The target is the methylamine/aralkylamine dehydrogenase light chain C-terminal domain-containing protein from Thermomicrobium.

Target sequence: MTRLTRRTTLLGTISALATALINLLVPPLASAQLGCSDWRFCGHCGCRCTCRGGGDSTCPSGSSPGGAWYVCCRDTQGRFWLVRYRDCCRPRQPGETSCPSPLSDCPSSCACRNGCPQPHWCPTGYCAICTQTQIWATC

Starting nanobody, numbered sequentially along the chain: QVQLVETGGGLVQPGGSLRLSCTASGFTISGRPATWYRQAPGKQRELVAVIDASGSESNYTDSVRGRFTISRDNTKNMVYLQMNSLKPEDTAVYYCNVAYNQSWGQGTQVTVSS

The predicted pose of the binder on its target:
């Protein structure tokens, strides 16, 4: 399994979201109903953004997209999907010398510990608050 | 018929450049992220580069970062890989794919040798 590793571009624009077409090609389960043991989260390490006021492709208010990592996940039919996981990053608060774990106060349905310890790719001065999940390609 | 066709491979000396093209037919790539992979003899297929649906964000495996550039032209239904400063280690068959497509093209051979 090949992993893409990159340092986060701190000023990047929010990437375009996966379209409804994703749901037509992959078994149609709403992502809000999926727990972290679902195959789509096979490399997800962190709190899903759906539990933090964002979504699988949108960051919560007050945060911006950071770095991403990619994992080849196997679905229940044996097909392989390249899944992108991407941190949403908030500025550190005054006096904050280290970032809290993104898993702190994360609901258990969103607290994914698959494929840890993945690097969390927020820029200096920012903390990861949650991680997005998007299907990117076949692998 | 749904199809991906990779072209632009060839034999090149170390330090040279090649531009790979991926042409999709039978479906549109608009709205779909795209990916380049490569497979060297006796090795597993590995991820090389990814690009989002609009072309605004891309990422690369560490061994090609700074040398390769992925790009797309949604109006021509094409994805590209510009490969600069080629090394013998880049020798492989290169394949493209896009989100939700389960078929592979035949790939295009890139050979870097002196």
């Amino acid at each position: 399994m090949t992993r893409l590793t990159r340092r986060t571009t701190l000023l990047g624009t929010i990437s375009a979201l996966a379209t409804a077409l994703i749901n037509l090609l992959v078994p149609p389960l709403a992502s809000a109903q999926l727990g972290c043991s679902d195959w789509r989260f096979c490399g997800h390490c962190g709190c899903r953004c759906t539990c933090r006021g964002g979504g699988d492709s949108t960051c919560p208010s007050g945060s911006s997209p950071g770095g991403a990592w990619y994992v080849c996940c196997r679905d229940t039919q044996g097909r392989f999907w390249l899944v992108r996981y991407r941190d949403c990053c908030r500025p550190r608060q005054p006096g904050e010398t280290s970032c809290p774990s993104p898993l702190s106060d994360c609901p258990s349905s969103c607290a994914c510990r698959n494929g840890c310890p993945q690097p969390h790719w927020c820029p200096t001065g920012y903390c990861a608050i949650c991680t997005q999940t998007q299907i990117w390609a076949t692998c | 018929q749904v199809q991906l066709v990779e072209t632009g491979g060839g034999l090149v000396q170390p330090g040279g450049s090649l531009r790979l093209s991926c042409t999709a037919s039978g479906f549109t790539i608009s709205g779909r992220p795209a990916t380049w992979y490569r497979q060297a003899p006796g090795k597993q297929r590995e991820l090389v580069a990814v690009i989002d649906a609009s072309g605004s964000e891309s990422n690369y495996t560490d061994s090609v970062r700074g040398r390769f550039t992925i790009s797309r032209d949604n109006t021509k239904n094409m994805v590209y890989l510009q490969m600069n400063s080629l090394k013998p280690e880049d020798t492989a068959v290169y394949y493209c794919n896009v989100a939700y497509n389960q078929s592979w093209g035949q790939g295009t051979q890139v050979t870097v040798s002196s």

Every structure and binding outcome described here is a computational prediction, not a measurement.

## Trial 1

The starting nanobody, the first template, receives P33L, S58Y and A99L. Its P33 (CDR1) rests against target W136, A99 (CDR3) meets target A137, and S58 (CDR2) makes no lasting contact. In the model, the combination greatly impairs binding. No reliable complex emerges, so the cause cannot be traced to one substitution.

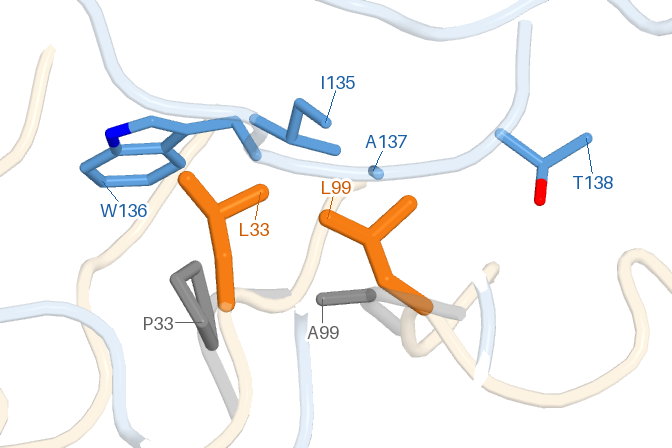
A99L and P33L near target I135 to T138, with old side chains gray, new ones orange and target residues blue. Here and below, any dashes link polar atoms that lie close in one sampled model; the text follows the consensus of the predictions, so the two can differ.

## Trial 2

Q102G removes a CDR3 side chain that lies against target R79, W81 and T138. The complex is predicted to form more readily, and this variant becomes the template. G102 only grazes T138, but the binder repositions and its A34 gains a backbone hydrogen bond to target W136. Removing the glutamine may let the chains settle together more closely.

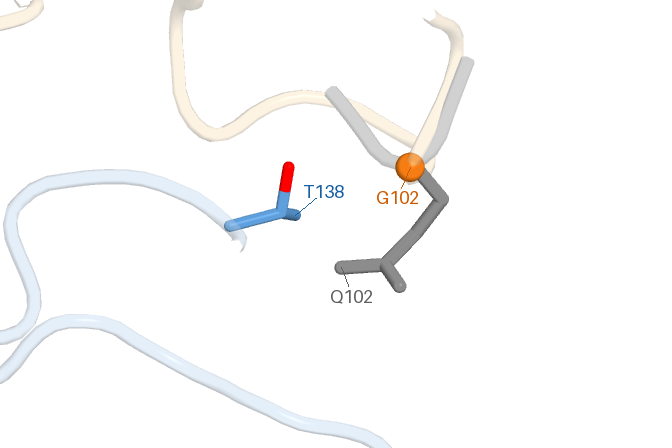
Q102G beside target T138.

## Trial 3

P33D and N59D place acids where the proline contacts target W136 and the CDR2 asparagine brushes target L4 and Y70. Modeling suggests a large loss of affinity, and the template stands. The binding mode becomes uncertain. Charges may suit these largely nonpolar neighbors poorly, although neither substitution is isolated.

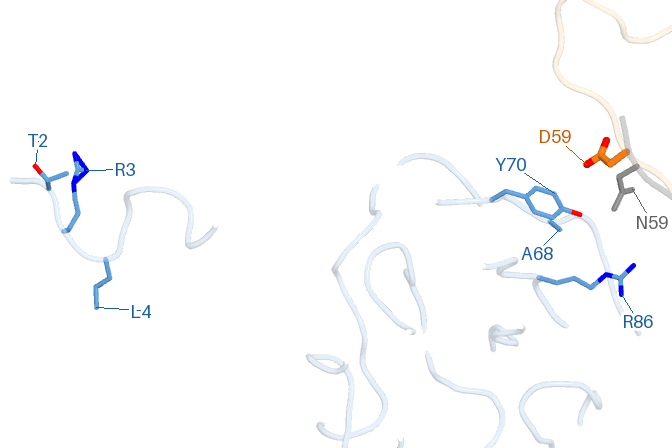
N59D near target L4, Y70 and R86.

## Trial 4

T35V, I51V and A99I are combined. In the binder, T35 (CDR1) hydrogen-bonds to target W136, I51 (CDR2) scarcely reaches it, and A99 contacts target A137. The result is a stronger predicted binder and the new template.

I99 spreads across target W81, I135, W136 and A137, V35 meets A137, and V51 remains marginal. Added hydrophobic burial plausibly outweighs the lost hydrogen bonds from binder positions 34 and 35, though the credit belongs to the set.

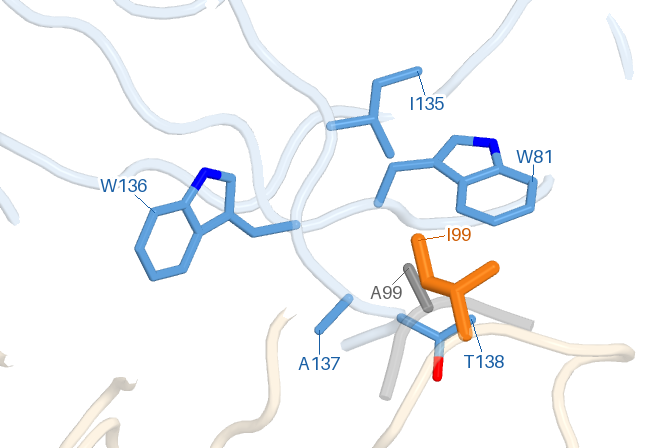
A99I among target W81 and I135 to T138.

## Trial 5

V51N and E57D alter CDR2, where V51 skims target W136 and E57 forms a salt bridge with target R86. Binding is expected to be much weaker, so neither is kept. The model finds no dependable arrangement. Aspartate may be too short for the bridge, or asparagine too polar for a position that usually faces a nanobody's core.

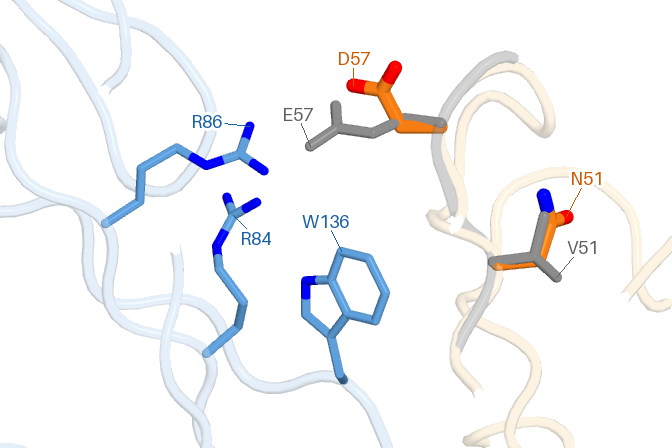
E57D and V51N with target R84, R86 and W136.

## Trial 6

V51Y alone enlarges the residue at the fringe of target W136. In the model it severely impairs binding, and the template is unchanged. The complex is no longer well defined. So marginal a contact does not explain this; the ring may instead crowd the binder's interior and distort CDR2.

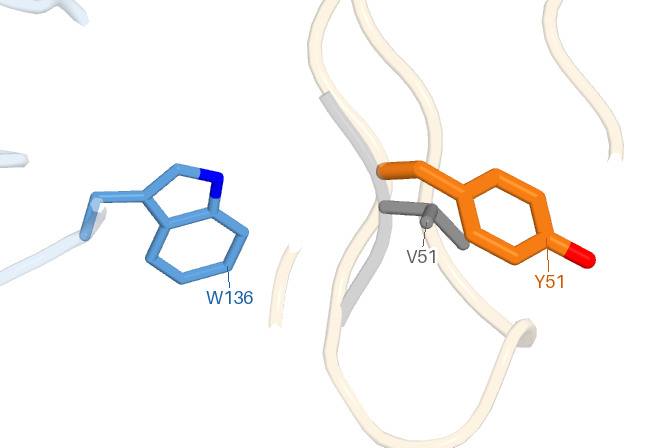
V51Y near target W136.

## Trial 7

V50T and D52S change two CDR2 residues that contact target W136, with V50 also meeting target L4 and Y70. The complex is predicted to form far more readily, and the pair enters the template.

T50 stays against both aromatic rings and adds a hydrogen bond to Y70, while S52 still meets W136. As the binder repositions, its N59 and Y60 release target L4 and its W104 leaves target T138. Binder N59 now hydrogen-bonds to Y70, and E57 bridges both target R84 and R86. Threonine offers valine's shape with a hydroxyl, and serine removes a charge beside the tryptophan; either or both may account for the gain.

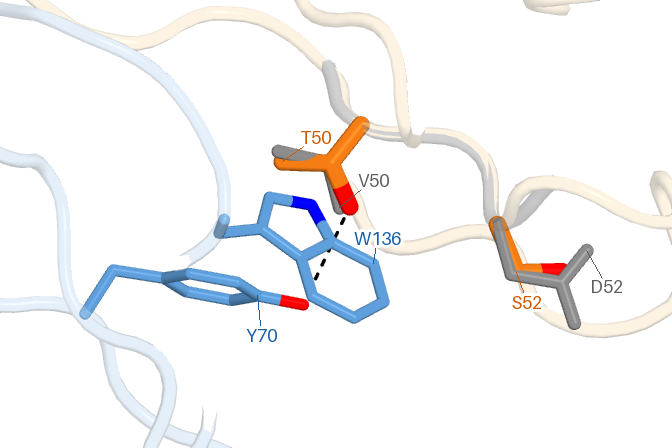
V50T and D52S against target Y70 and W136.

## Trial 8

P33L, T50V and Y100D are applied together. P33 contacts target W136, T50 touches W136 and hydrogen-bonds to target Y70, and Y100 (CDR3) grazes target L25. Modeled affinity falls steeply, and all three are discarded. No trustworthy structure results. Valine cannot make the hydrogen bond, but earlier templates tolerated it, so the other substitutions may contribute.

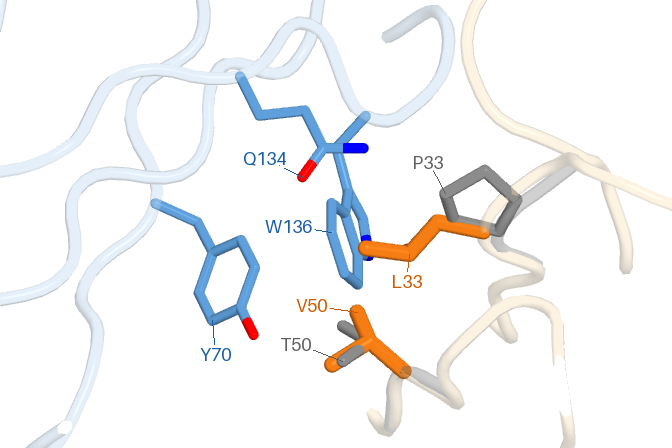
T50V and P33L near target Y70, Q134 and W136.

## Trial 9

P33V and N59V replace the proline against target W136 and the asparagine hydrogen-bonded to target Y70. They leave a much weaker predicted binder, which is set aside. Its placement is unresolved. V59 lacks the amide needed for that bond, and V33 may loosen a loop that proline holds rigid.

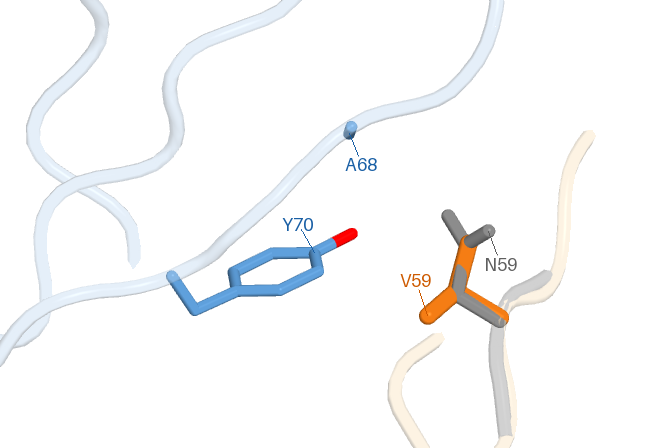
N59V beside target A68 and Y70.

## Trial 10

T50Y and E57V replace the threonine against target Y70 and W136 and the glutamate paired with target R84 and R86. There is reason to expect far weaker binding, and the template stays. No convincing complex is obtained. Tyrosine may not fit beside the two rings, and valine cannot form salt bridges.

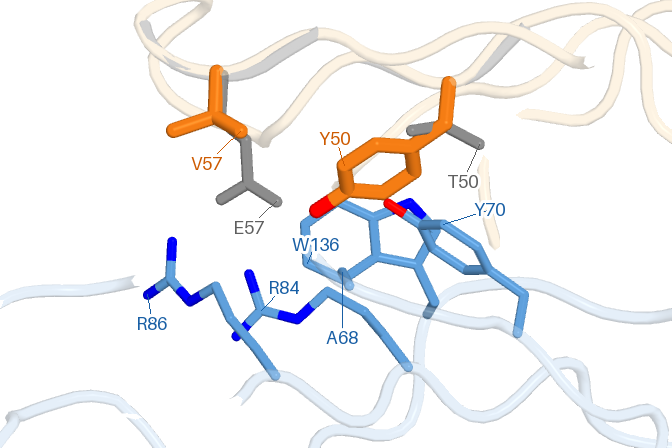
T50Y and E57V with target Y70, R84, R86 and W136.

## Trial 11

N59R alone replaces the asparagine that lies against target Y70 and hydrogen-bonds to it. The substitution appears to impair modeled binding greatly and is dropped. The interface cannot be resolved reliably. A long, positive side chain probably fits poorly at this short polar contact, particularly near target R86.

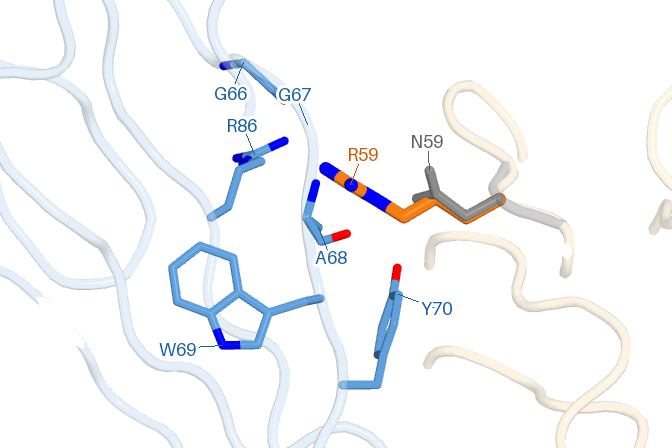
N59R near target A68, Y70 and R86.

## Trial 12

V51I restores the starting residue at the edge of target W136, while E57Q neutralizes the partner of target R84 and R86. The complex is predicted to form much less readily, so the template remains. Its geometry is uncertain. Because earlier templates accommodated I51, the lost charge is the likelier cause.

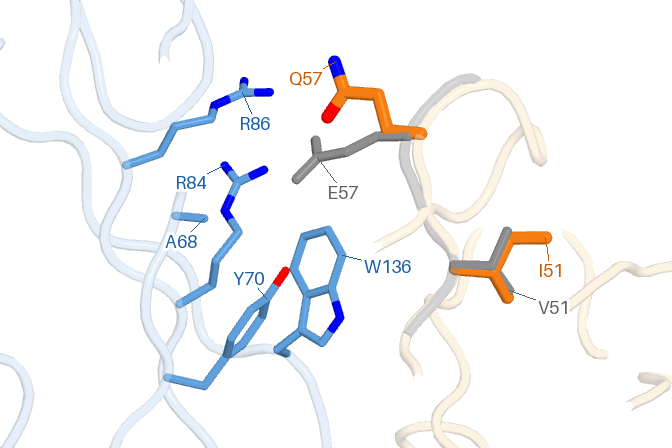
E57Q and V51I with target R84, R86 and W136.

## Trial 13

R32K and V51T alter two peripheral residues: R32 (CDR1) brushes target I22, and V51 brushes target W136. Modeling suggests the binder loses much of its affinity, and neither is retained. It sits differently, and neither new residue keeps a persistent target contact. The loss of such faint contacts hardly explains the size of the effect.

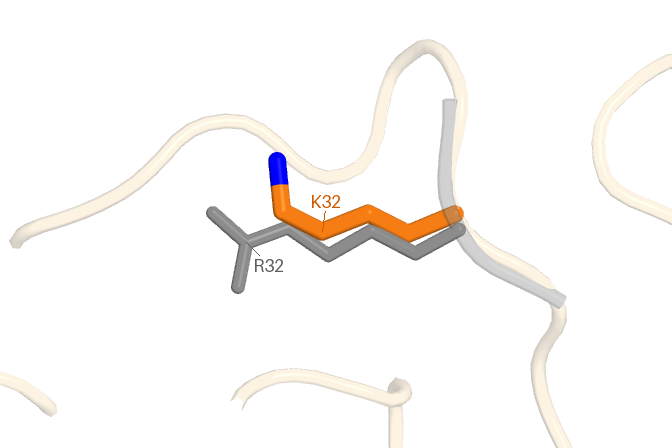
R32K, with no target residue close enough to be drawn.

## Trial 14

E57Y, N97Q and I99Q change three well-connected residues. E57 bridges target R84 and R86, and N97 (CDR3) hydrogen-bonds to the backbone and side chain of target T138. I99 contacts target L25, V26, W81 and I135 to A137. The variant is a far weaker predicted binder and is not kept. It has no well-defined binding mode. Lost charge, altered hydrogen-bond reach and an amide in a hydrophobic patch could each contribute.

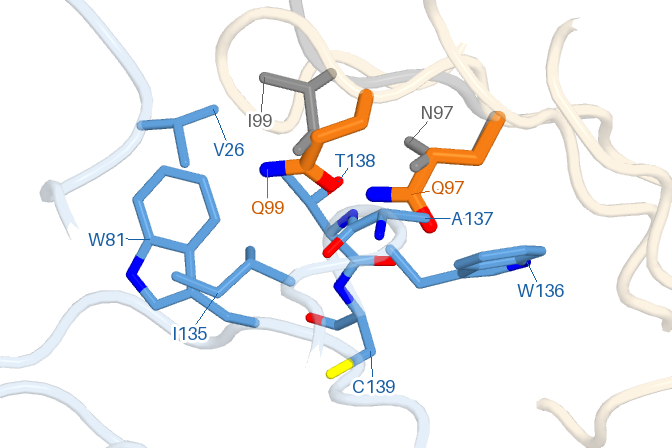
I99Q and N97Q near target V26, W81 and I135 to C139.

## Trial 15

P33D and N97R introduce charges at the contacts with target W136 and T138, respectively. Binding is expected to be much weaker, leaving the template in place. The model cannot position the binder with confidence. Aspartate may sit poorly against the tryptophan, and arginine is probably too long to reproduce the asparagine's hydrogen bonds.

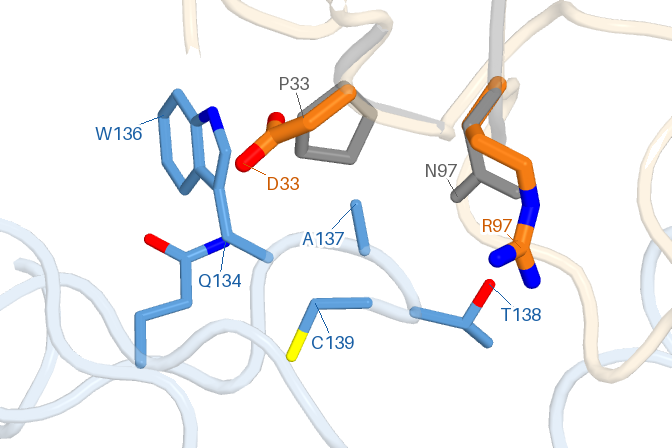
P33D and N97R along target Q134 and W136 to C139.

## Trial 16

S52M alone lengthens the small side chain against target W136. In the model it greatly impairs binding and is not adopted. M52 only skims W136, and the displaced binder loses the contacts of its V35 with target A137, E57 with target R84, and N59 with target Y70. The extra bulk probably pushes the binder out of register.

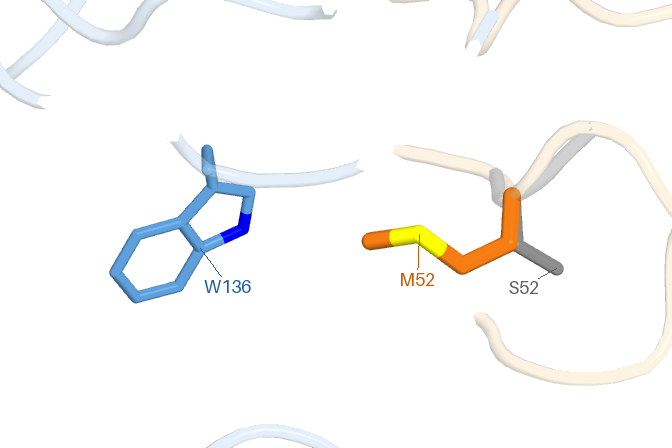
S52M beside target W136.

## Trial 17

R32H alone replaces the arginine that grazes target I22. The complex is predicted to form far less readily, and the template is retained. No reliable arrangement is found. The light contact does not account for this, although arginine may help shape CDR1.

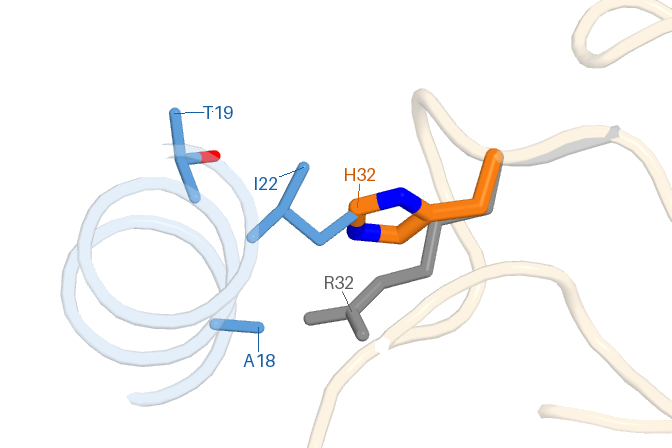
R32H near target A18, T19 and I22.

## Final design

The best design is the template from trial 7, carrying T35V, V50T, I51V, D52S, A99I and Q102G. It is predicted to bind far better than the starting nanobody, with a confidently modeled interface.

Final sequence: QVQLVETGGGLVQPGGSLRLSCTASGFTISGRPAVWYRQAPGKQRELVATVSASGSESNYTDSVRGRFTISRDNTKNMVYLQMNSLKPEDTAVYYCNVIYNGSWGQGTQVTVSS

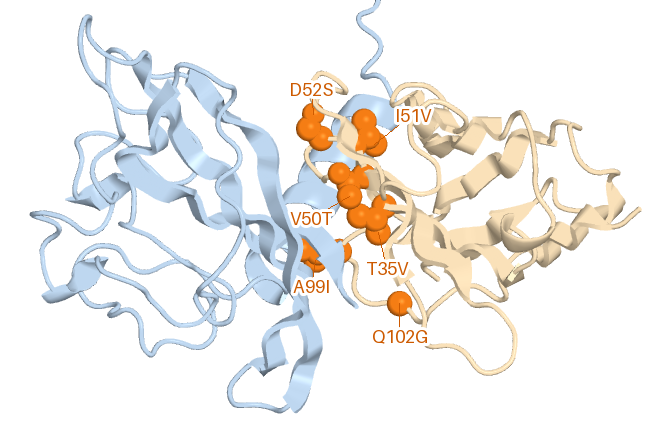
The final complex, with the target pale blue, the binder pale orange and side chains that differ from the start as orange spheres.

## What the predictions favor

The predictions favor a binder that follows the target strand from I135 to T138 and the adjoining C139. Binder P33, T50 and S52 surround target W136, and V35 meets target A137. A branched hydrophobic residue, I99, covers the patch that extends to target L25, V26 and W81. Binder N97 and framework Y37 hydrogen-bond to target T138, while Y37 and W104 contact C139. Glycine is preferred to glutamine at binder position 102.

Target Y70 is best served by short hydrogen-bonding side chains, binder T50 and N59, with framework L47 lying against target Y70 and L82. Target R84 and R86 appear to need an acid with the reach of binder E57.

The clearest changes to avoid, each tested alone, are bulk at binder positions 51 and 52, arginine at 59 and histidine in place of R32. Every replacement of binder P33, E57 or N97 also accompanies a large predicted loss, but always alongside other substitutions, so the case for keeping each is less direct.